# Minibinder mutations against DGCR6

The target is protein DGCR6 from Passeriformes.

Target sequence: MRKLRQEGEGARPCAGAGRKRTARERGEQWRGPAGLRRPSSSSSSPPPPPPPPPPPPPPPPPPPPPPPPQAAEQQQQQQQQVLSRQQERHYRLLAELQALVKALPSACQQRLSYTTLSELALALLDGTVFEIVQGLLEIQHLTEKNLYSQRRQLHSEHRGTGATVGVVREEPVQSAAAAAQRAPRYRRHRGGLKQELFHRHKEAQQCCRPHNLPLLRAAQQREMEAMEQQIREEQRMMDEKIVLELDQKVIDQQSTLEKAGVSGFYITTNPQELTLQMNLLELIRKLQQKEAEAEKTFS

Starting binder sequence: DEEEEEEEEEEEEEDDEQFELFLQRPRLLWIFARARRPNRRKAYRLYSKFLDAFEEIASSDDNAEEIIEAYQELTKELEELAQ

Predicted structure:
């Protein structure tokens, strides 16, 4: 909660904070200067005894000769070539970013100024951010597959053979349900909770005397309703777990990119900022793909 | 030779579109994070429906158009929930 709103006391609604704030508000969001967060006590130990006296100094070396004119010229040419290649790469990355931005919604284009794109291109020059983004997306993919597999397994245990929504197939082999099916003897004919209950109910009806059948059916209906309620609760709890883990994954990506020095990334839940960060991530990934395609052409 | 090179480039473009759609699953996660506040369970059910559809389409010899359509439908529904 921002102190300016509290000073208003007029119970102003918390409008989205898309507008600039004073530098004082930015500094106050952490409550303290960064210096208060670095009480290093590792140097508070008593110093070790003084080192032994240094050996007598060697005789002074002869003065270094001046570099030969050709070596200085070659060194200056090498420095100029490195700077020229970096400037050319920066300009090329910036031009590609500008072209890619044209495919974004107008609201995002207005927030991606030339200065913002130039800063992004600078951060991308050494290629480390591309590798970080690729790794983040791979971790996300594995996390989503794992969560999806856990959910499918739970639904399969409730219903039976684990068919997924849409296509009816004998046994899917690309999901964590397939990994669970590596367990022996649980595949194609495995009964779920509902299927097992159905079979027990059918057998009990076959053994029941006809005049008791209405009472049996009523008891079986109550048992079915109780099982359905338990199933809904377990699926709800699984979905809540998954939501929390996905939230953490977004936070992890924001934090990792912020620490890597990528402009525009910080931990936030603001929907407009999330949309901008999402589009920045897409730009980085598409730019990486274009760089990889250019390298294949020269191979 | 030129016809083979053009066919390879077209196949690479289609593979790249599928690859981009697959990587755009990270976009769904971020859109989902925006949508969750008002309708948490409904937004997750939509997200899980996309994962079911994506798994089903990706396991067939199917094409990127079905994946693109499923992604676009999910994105639209999540954006509506984020309002």
């Amino acid at each position: 909660m921002r102190k300016l709103r509290q000073e208003g006391e007029g119970a102003r609604p918390c409008a989205g904070a898309g507008r600039k704030r004073t530098a004082r508000e930015r500094g106050e969001q952490w409550r303290g200067p960064a210096g208060l967060r670095r009480p290093s006590s590792s140097s508070s130990s008593p110093p070790p005894p003084p080192p032994p006296p240094p050996p007598p100094p060697p005789p002074p070396p002869p003065p270094p000769p001046p570099p030969p004119p050709q070596a200085a010229e070659q060194q200056q040419q090498q420095q100029q070539q490195v700077l020229s290649r970096q400037q050319e790469r920066h300009y090329r990355l910036l031009a590609e970013l500008q072209a890619l931005v044209k495919a974004l919604p107008s609201a995002c284009q207005q927030r991606l100024s030339y200065t913002t794109l130039s800063e992004l291109a600078l951060a991308l020059l050494d290629g480390t951010v591309f590798e970080i983004v690729q790794g983040l997306l791979e971790i996300q993919h594995l996390t989503e597959k794992n969560l999806y597999s856990q959910r499918r397994q739970l639904h399969s245990e409730h219903r039976g053979t684990g068919a997924t929504v849409g296509v009816v197939r004998e046994e899917p082999v690309q999901s964590a349900a397939a990994a669970a099916q590596r367990a022996p003897r649980y595949r194609r004919h495995r009964g779920g909770l509902k299927q097992e209950l159905f079979h027990r109910h059918k057998e009990a009806q076959q053994c029941c005397r006809p005049h008791n059948l209405p009472l049996l059916r009523a008891a079986q209906q109550r048992e079915m309703e109780a099982m359905e309620q338990q199933i809904r609760e377990e699926q709800r709890m699984m979905d809540e777990k998954i939501v929390l883990e996905l939230d953490q994954k977004v936070i992890d990506q924001q934090s990792t990119l912020e620490k890597a020095g990528v402009s525009g990334f910080y931990i936030t839940t603001n929907p407009q900022e999330l949309t901008l960060q999402m589009n920045l991530l897409e730009l980085i990934r598409k730019l990486q793909q274009k760089e990889a395609e250019a390298e294949k052409t020269f191979s | 030779d030129e016809e083979e090179e053009e066919e390879e480039e077209e196949e690479e473009e289609e593979d790249d579109e599928q690859f981009e759609l697959f990587l755009q699953r990270p976009r769904l996660l971020w859109i989902f994070a925006r949508a969750r506040r008002p309708n948490r369970r409904k937004a997750y059910r939509l997200y899980s429906k996309f994962l079911d559809a994506f798994e089903e389409i990706a396991s067939s010899d199917d094409n990127a158009e079905e994946i693109i359509e499923a992604y676009q439908e999910l994105t639209k529904e999540l954006e509506e929930l984020a309002q």

All structures and binding outcomes here are computed predictions, not experimental measurements.

## Trial 1: F32Y and Y44K

Mutating F to Y at position 32 and Y to K at position 44 is predicted to weaken binding. Both original rings lie against the target's hydrophobic I242/V243/L246 patch. The variant cannot be placed reliably, but added polarity may suit this patch poorly.

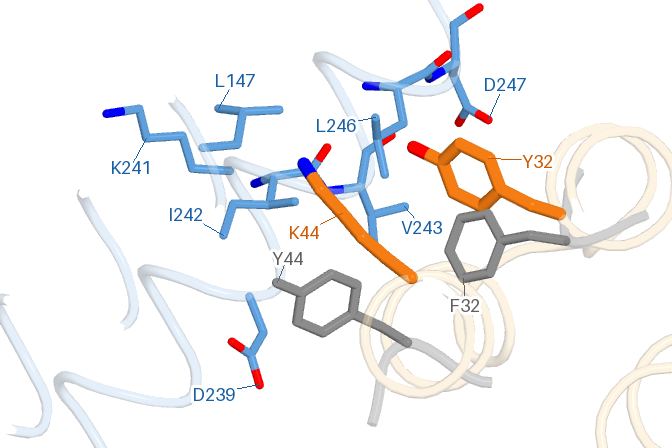
Y44K and F32Y overlaid on the earlier pose near target I242, V243 and L246, with old side chains gray, new ones orange and target residues blue. Throughout, dashed lines are the polar contacts of just the one model drawn; only those that persist from model to model count as bonds in the text.

## Trial 2: L29Y

L to Y at position 29 is disfavored by the calculation. The leucine nestles among target Q140, L246 and V250. A rigid ring may be too bulky there, though the variant's placement is uncertain.

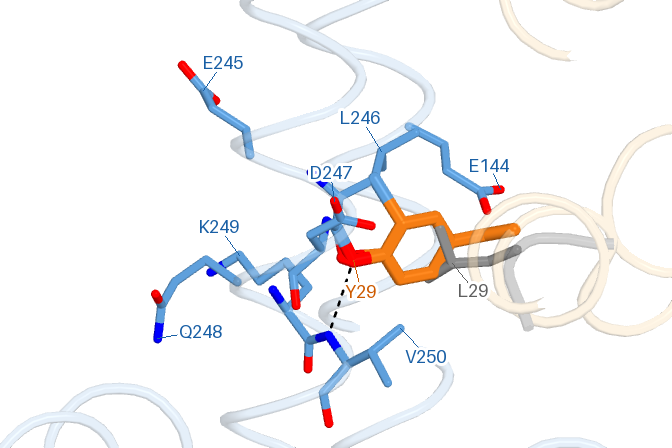
L29Y near target L246, K249 and V250.

## Trial 3: F22Y and P26T

The calculation favors F to Y at position 22 with P to T at position 26, making this the running best. Binder F22 had no stable partner, whereas Y22 meets target L137, H141 and R285. Binder T26 keeps proline's contact with L137 and adds a hydrogen bond to H141. Removing proline may also steady the first helix, but neither mutation is tested alone.

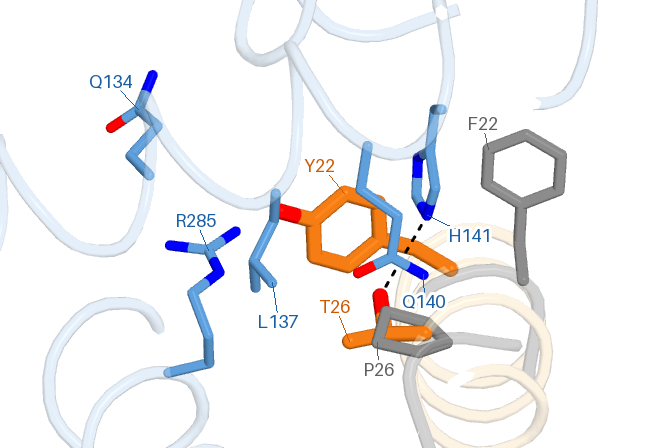
P26T and F22Y beside target L137, H141 and R285.

## Trial 4: R25Y and W30M

Together, R to Y at position 25 and W to M at position 30 are strongly disfavored. Binder R25 rests on target H141, while W30 sits among target V250, Q254, L274, Q277, M278 and L281 and hydrogen-bonds to Q253. No dependable pose emerges; methionine plausibly underfills the tryptophan's site, although the other mutation may contribute.

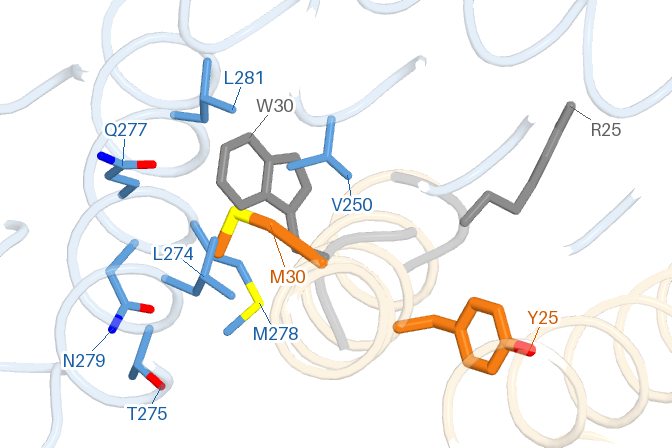
W30M and R25Y overlaid on the earlier pose, with target V250, L274 and M278.

## Trial 5: R34D and E55N

Predicted binding weakens with R to D at position 34 and E to N at position 55. Binder R34 contacts target P271 and L274 and hydrogen-bonds to T275; binder E55 forms a salt bridge with target R152. The new contacts are unresolved, but shorter reach or the missing charge pair could be responsible.

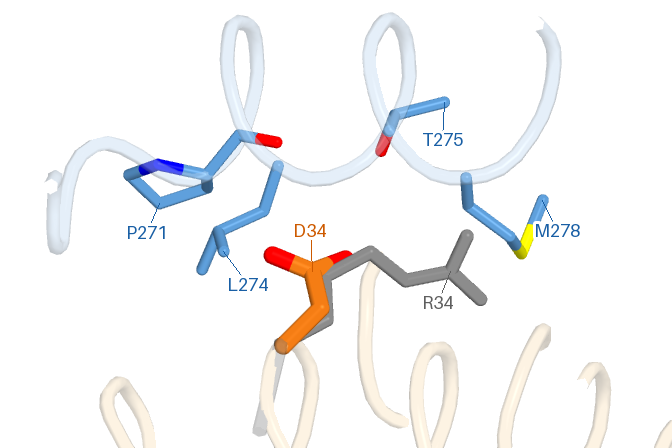
R34D near target P271, L274 and T275.

## Trial 6: F19T and L23R

F to T at position 19 plus L to R at position 23 leaves predicted binding about the same, so the running best stands. Binder F19 lay along target R285, K286 and Q289; in the shifted pose, T19 only grazes Q289. Binder R23 turns leucine's contact with target E282 into a salt bridge, perhaps compensating.

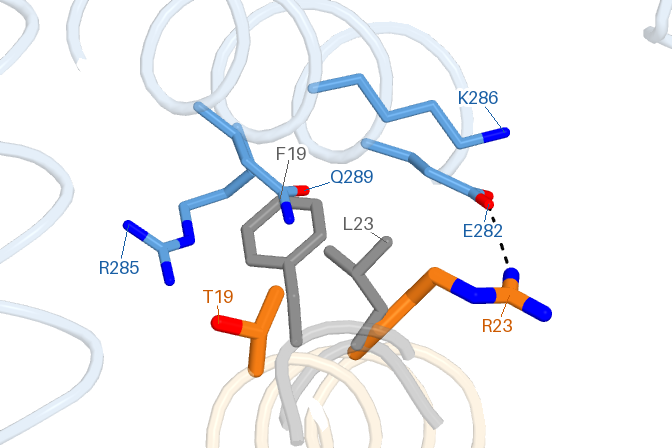
L23R and F19T beside target E282, R285, K286 and Q289.

## Trial 7: R27I and S59T

Changing R to I at position 27 and S to T at position 59 is predicted to weaken binding greatly. Binder R27 touches target M278 and pairs with E282, whereas binder S59 has no lasting contact. Losing the salt bridge is the likelier cause, though the variant has no trustworthy pose.

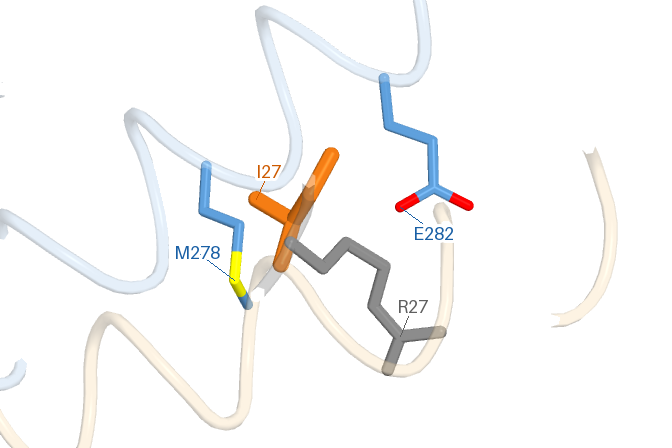
R27I overlaid on the earlier pose near target M278 and E282.

## Trial 8: R40M and D52F

The calculation disfavors R to M at position 40 with D to F at position 52. Binder R40 only brushes target V243, but D52 forms a salt bridge with target R151. Phenylalanine cannot supply that charge, which may matter; where it settles is unclear.

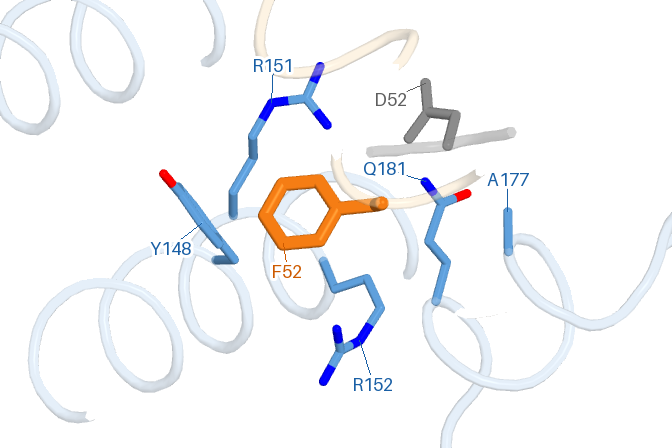
D52F overlaid on the earlier pose near target Y148, R151 and R152.

## Trial 9: R34I

R to I at position 34 is predicted to strengthen binding and is carried forward. Isoleucine gives up arginine's hydrogen bond to target T275, keeps P271 and L274, and packs against T275 and M278. This largely nonpolar patch seems to prefer a hydrophobic partner, consistent with aspartate's showing in trial 5.

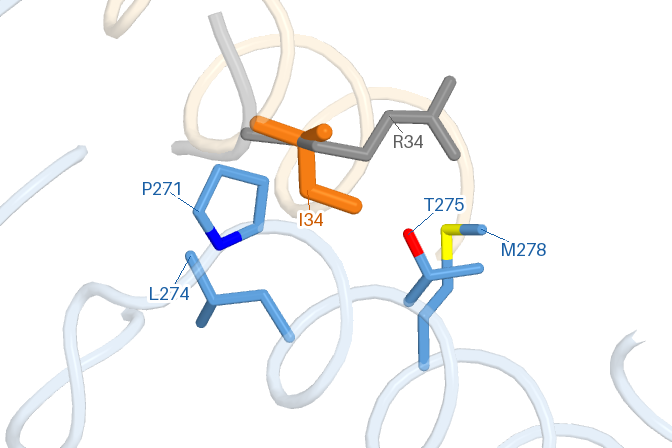
R34I beside target P271, L274, T275 and M278.

## Trial 10: A33Q and S48L

A to Q at position 33 with S to L at position 48 is favored, and both join the running best. Alanine scarcely reached target D247 and V250, while glutamine lies against V250 and L274. Binder position 48 trades hydrogen bonds to target R151 and D239 for packing against D239. Either larger side chain may fill spare room.

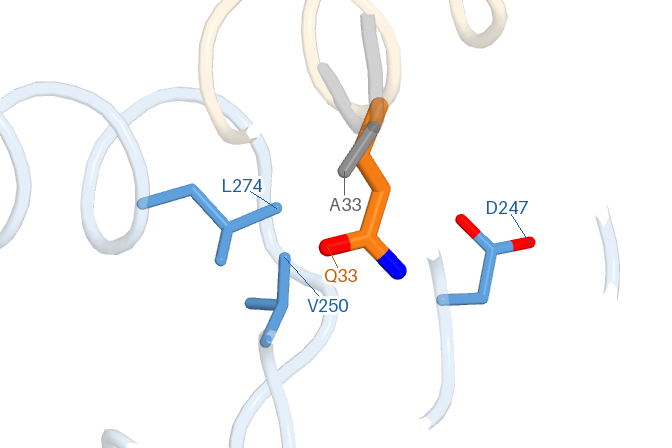
A33Q near target D247, V250 and L274.

## Trial 11: R27F and L29N

Predicted binding falls sharply with R to F at position 27 and L to N at position 29. The first removes the charge that pairs with target E282; the second shortens and polarizes a side chain facing target Q140, L246 and V250. Either could be costly, and no reliable pose separates them.

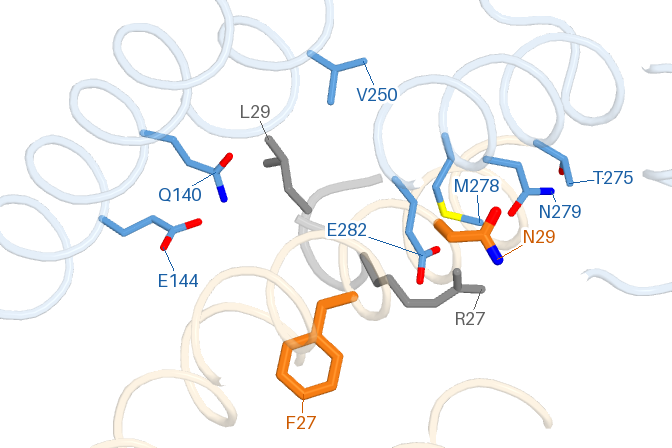
L29N and R27F overlaid on the earlier pose near target Q140, V250 and E282.

## Trial 12: L29M and A58E

L to M at position 29 and A to E at position 58 together strengthen predicted binding, and both are kept. Methionine retains leucine's contacts with target Q140, L246 and V250 and also reaches K249, perhaps flexing where tyrosine could not. Glutamate forms a salt bridge with target R152, which alanine hardly reached. Either or both may account for the gain.

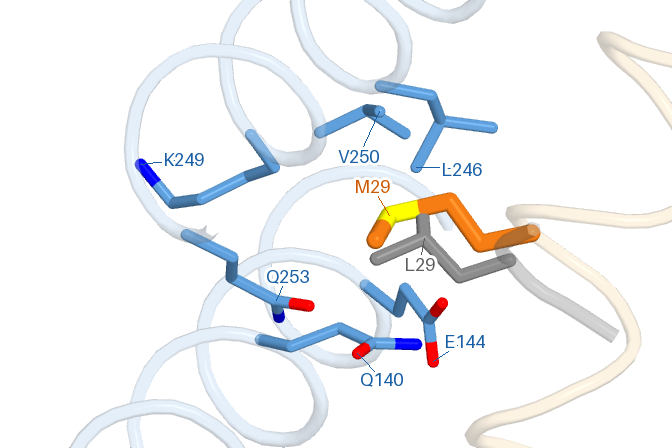
L29M among target Q140, L246, K249 and V250.

## Trial 13: L23A and L51M

The calculation strongly disfavors L to A at position 23 with L to M at position 51. Alanine keeps target R285 but loses E282 and K286. Methionine stays on target Y148, adding a backbone hydrogen bond, but loses R151. The binder shifts and its F19 leaves target K286 and Q289, suggesting that one or both leucines help seat it.

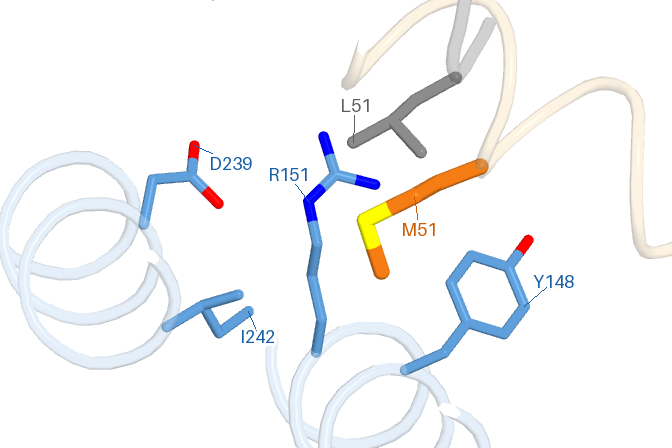
L51M near target Y148 and R151.

## Trial 14: R25L and Y44L

R to L at position 25 with Y to L at position 44 is predicted to weaken binding. Binder L25 preserves arginine's contacts with target Q140 and H141, but L44 only skims target V243, where tyrosine packed. That loss, or binder T26 slipping from target L137 and Q140, may explain the result.

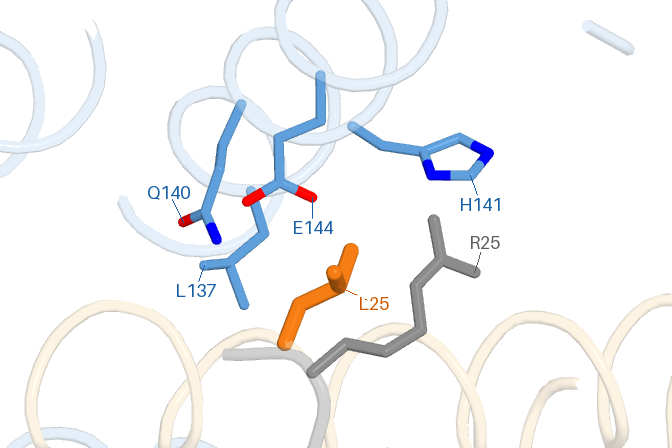
R25L beside target Q140 and H141.

## The best design

The trial 12 design is best overall, with far stronger predicted binding than the start. It carries the mutations from trials 3, 9, 10 and 12.

Final sequence: DEEEEEEEEEEEEEDDEQFELYLQRTRLMWIFQIARRPNRRKAYRLYLKFLDAFEEIESSDDNAEEIIEAYQELTKELEELAQ

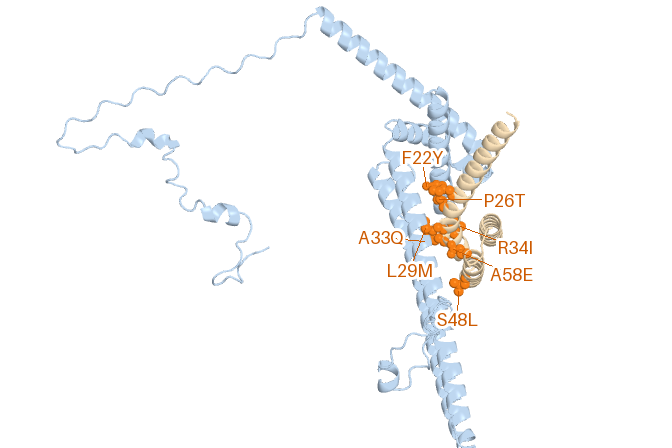
The final complex, with the target pale blue, the binder pale orange and mutated side chains as orange spheres.

## What the target wants

On the binder's first helix, the predictions favor a hydrophobic center: large, aromatic W30, flexible M29 against target L246 and V250, and I34 against target L274 and T275. Around it, binder Y22 and T26 meet target L137 and H141, while F19 and L23 cover target R285 and K286. On the second helix, binder Y44 and L51 pack against target V243 and Y148 respectively. The larger Q33 and L48 are favored as a pair.

Complementary charges complete the modelled interface: binder R27 with target E282, D52 and E55 with target R151, and E58 with target R152.

The predictions discourage tyrosine at binder position 29. With less certainty, because these mutations came in pairs, they also discourage shrinking L23, W30 or Y44, placing short polar residues at 29 or 34, and removing the charge from R27, D52 or E55.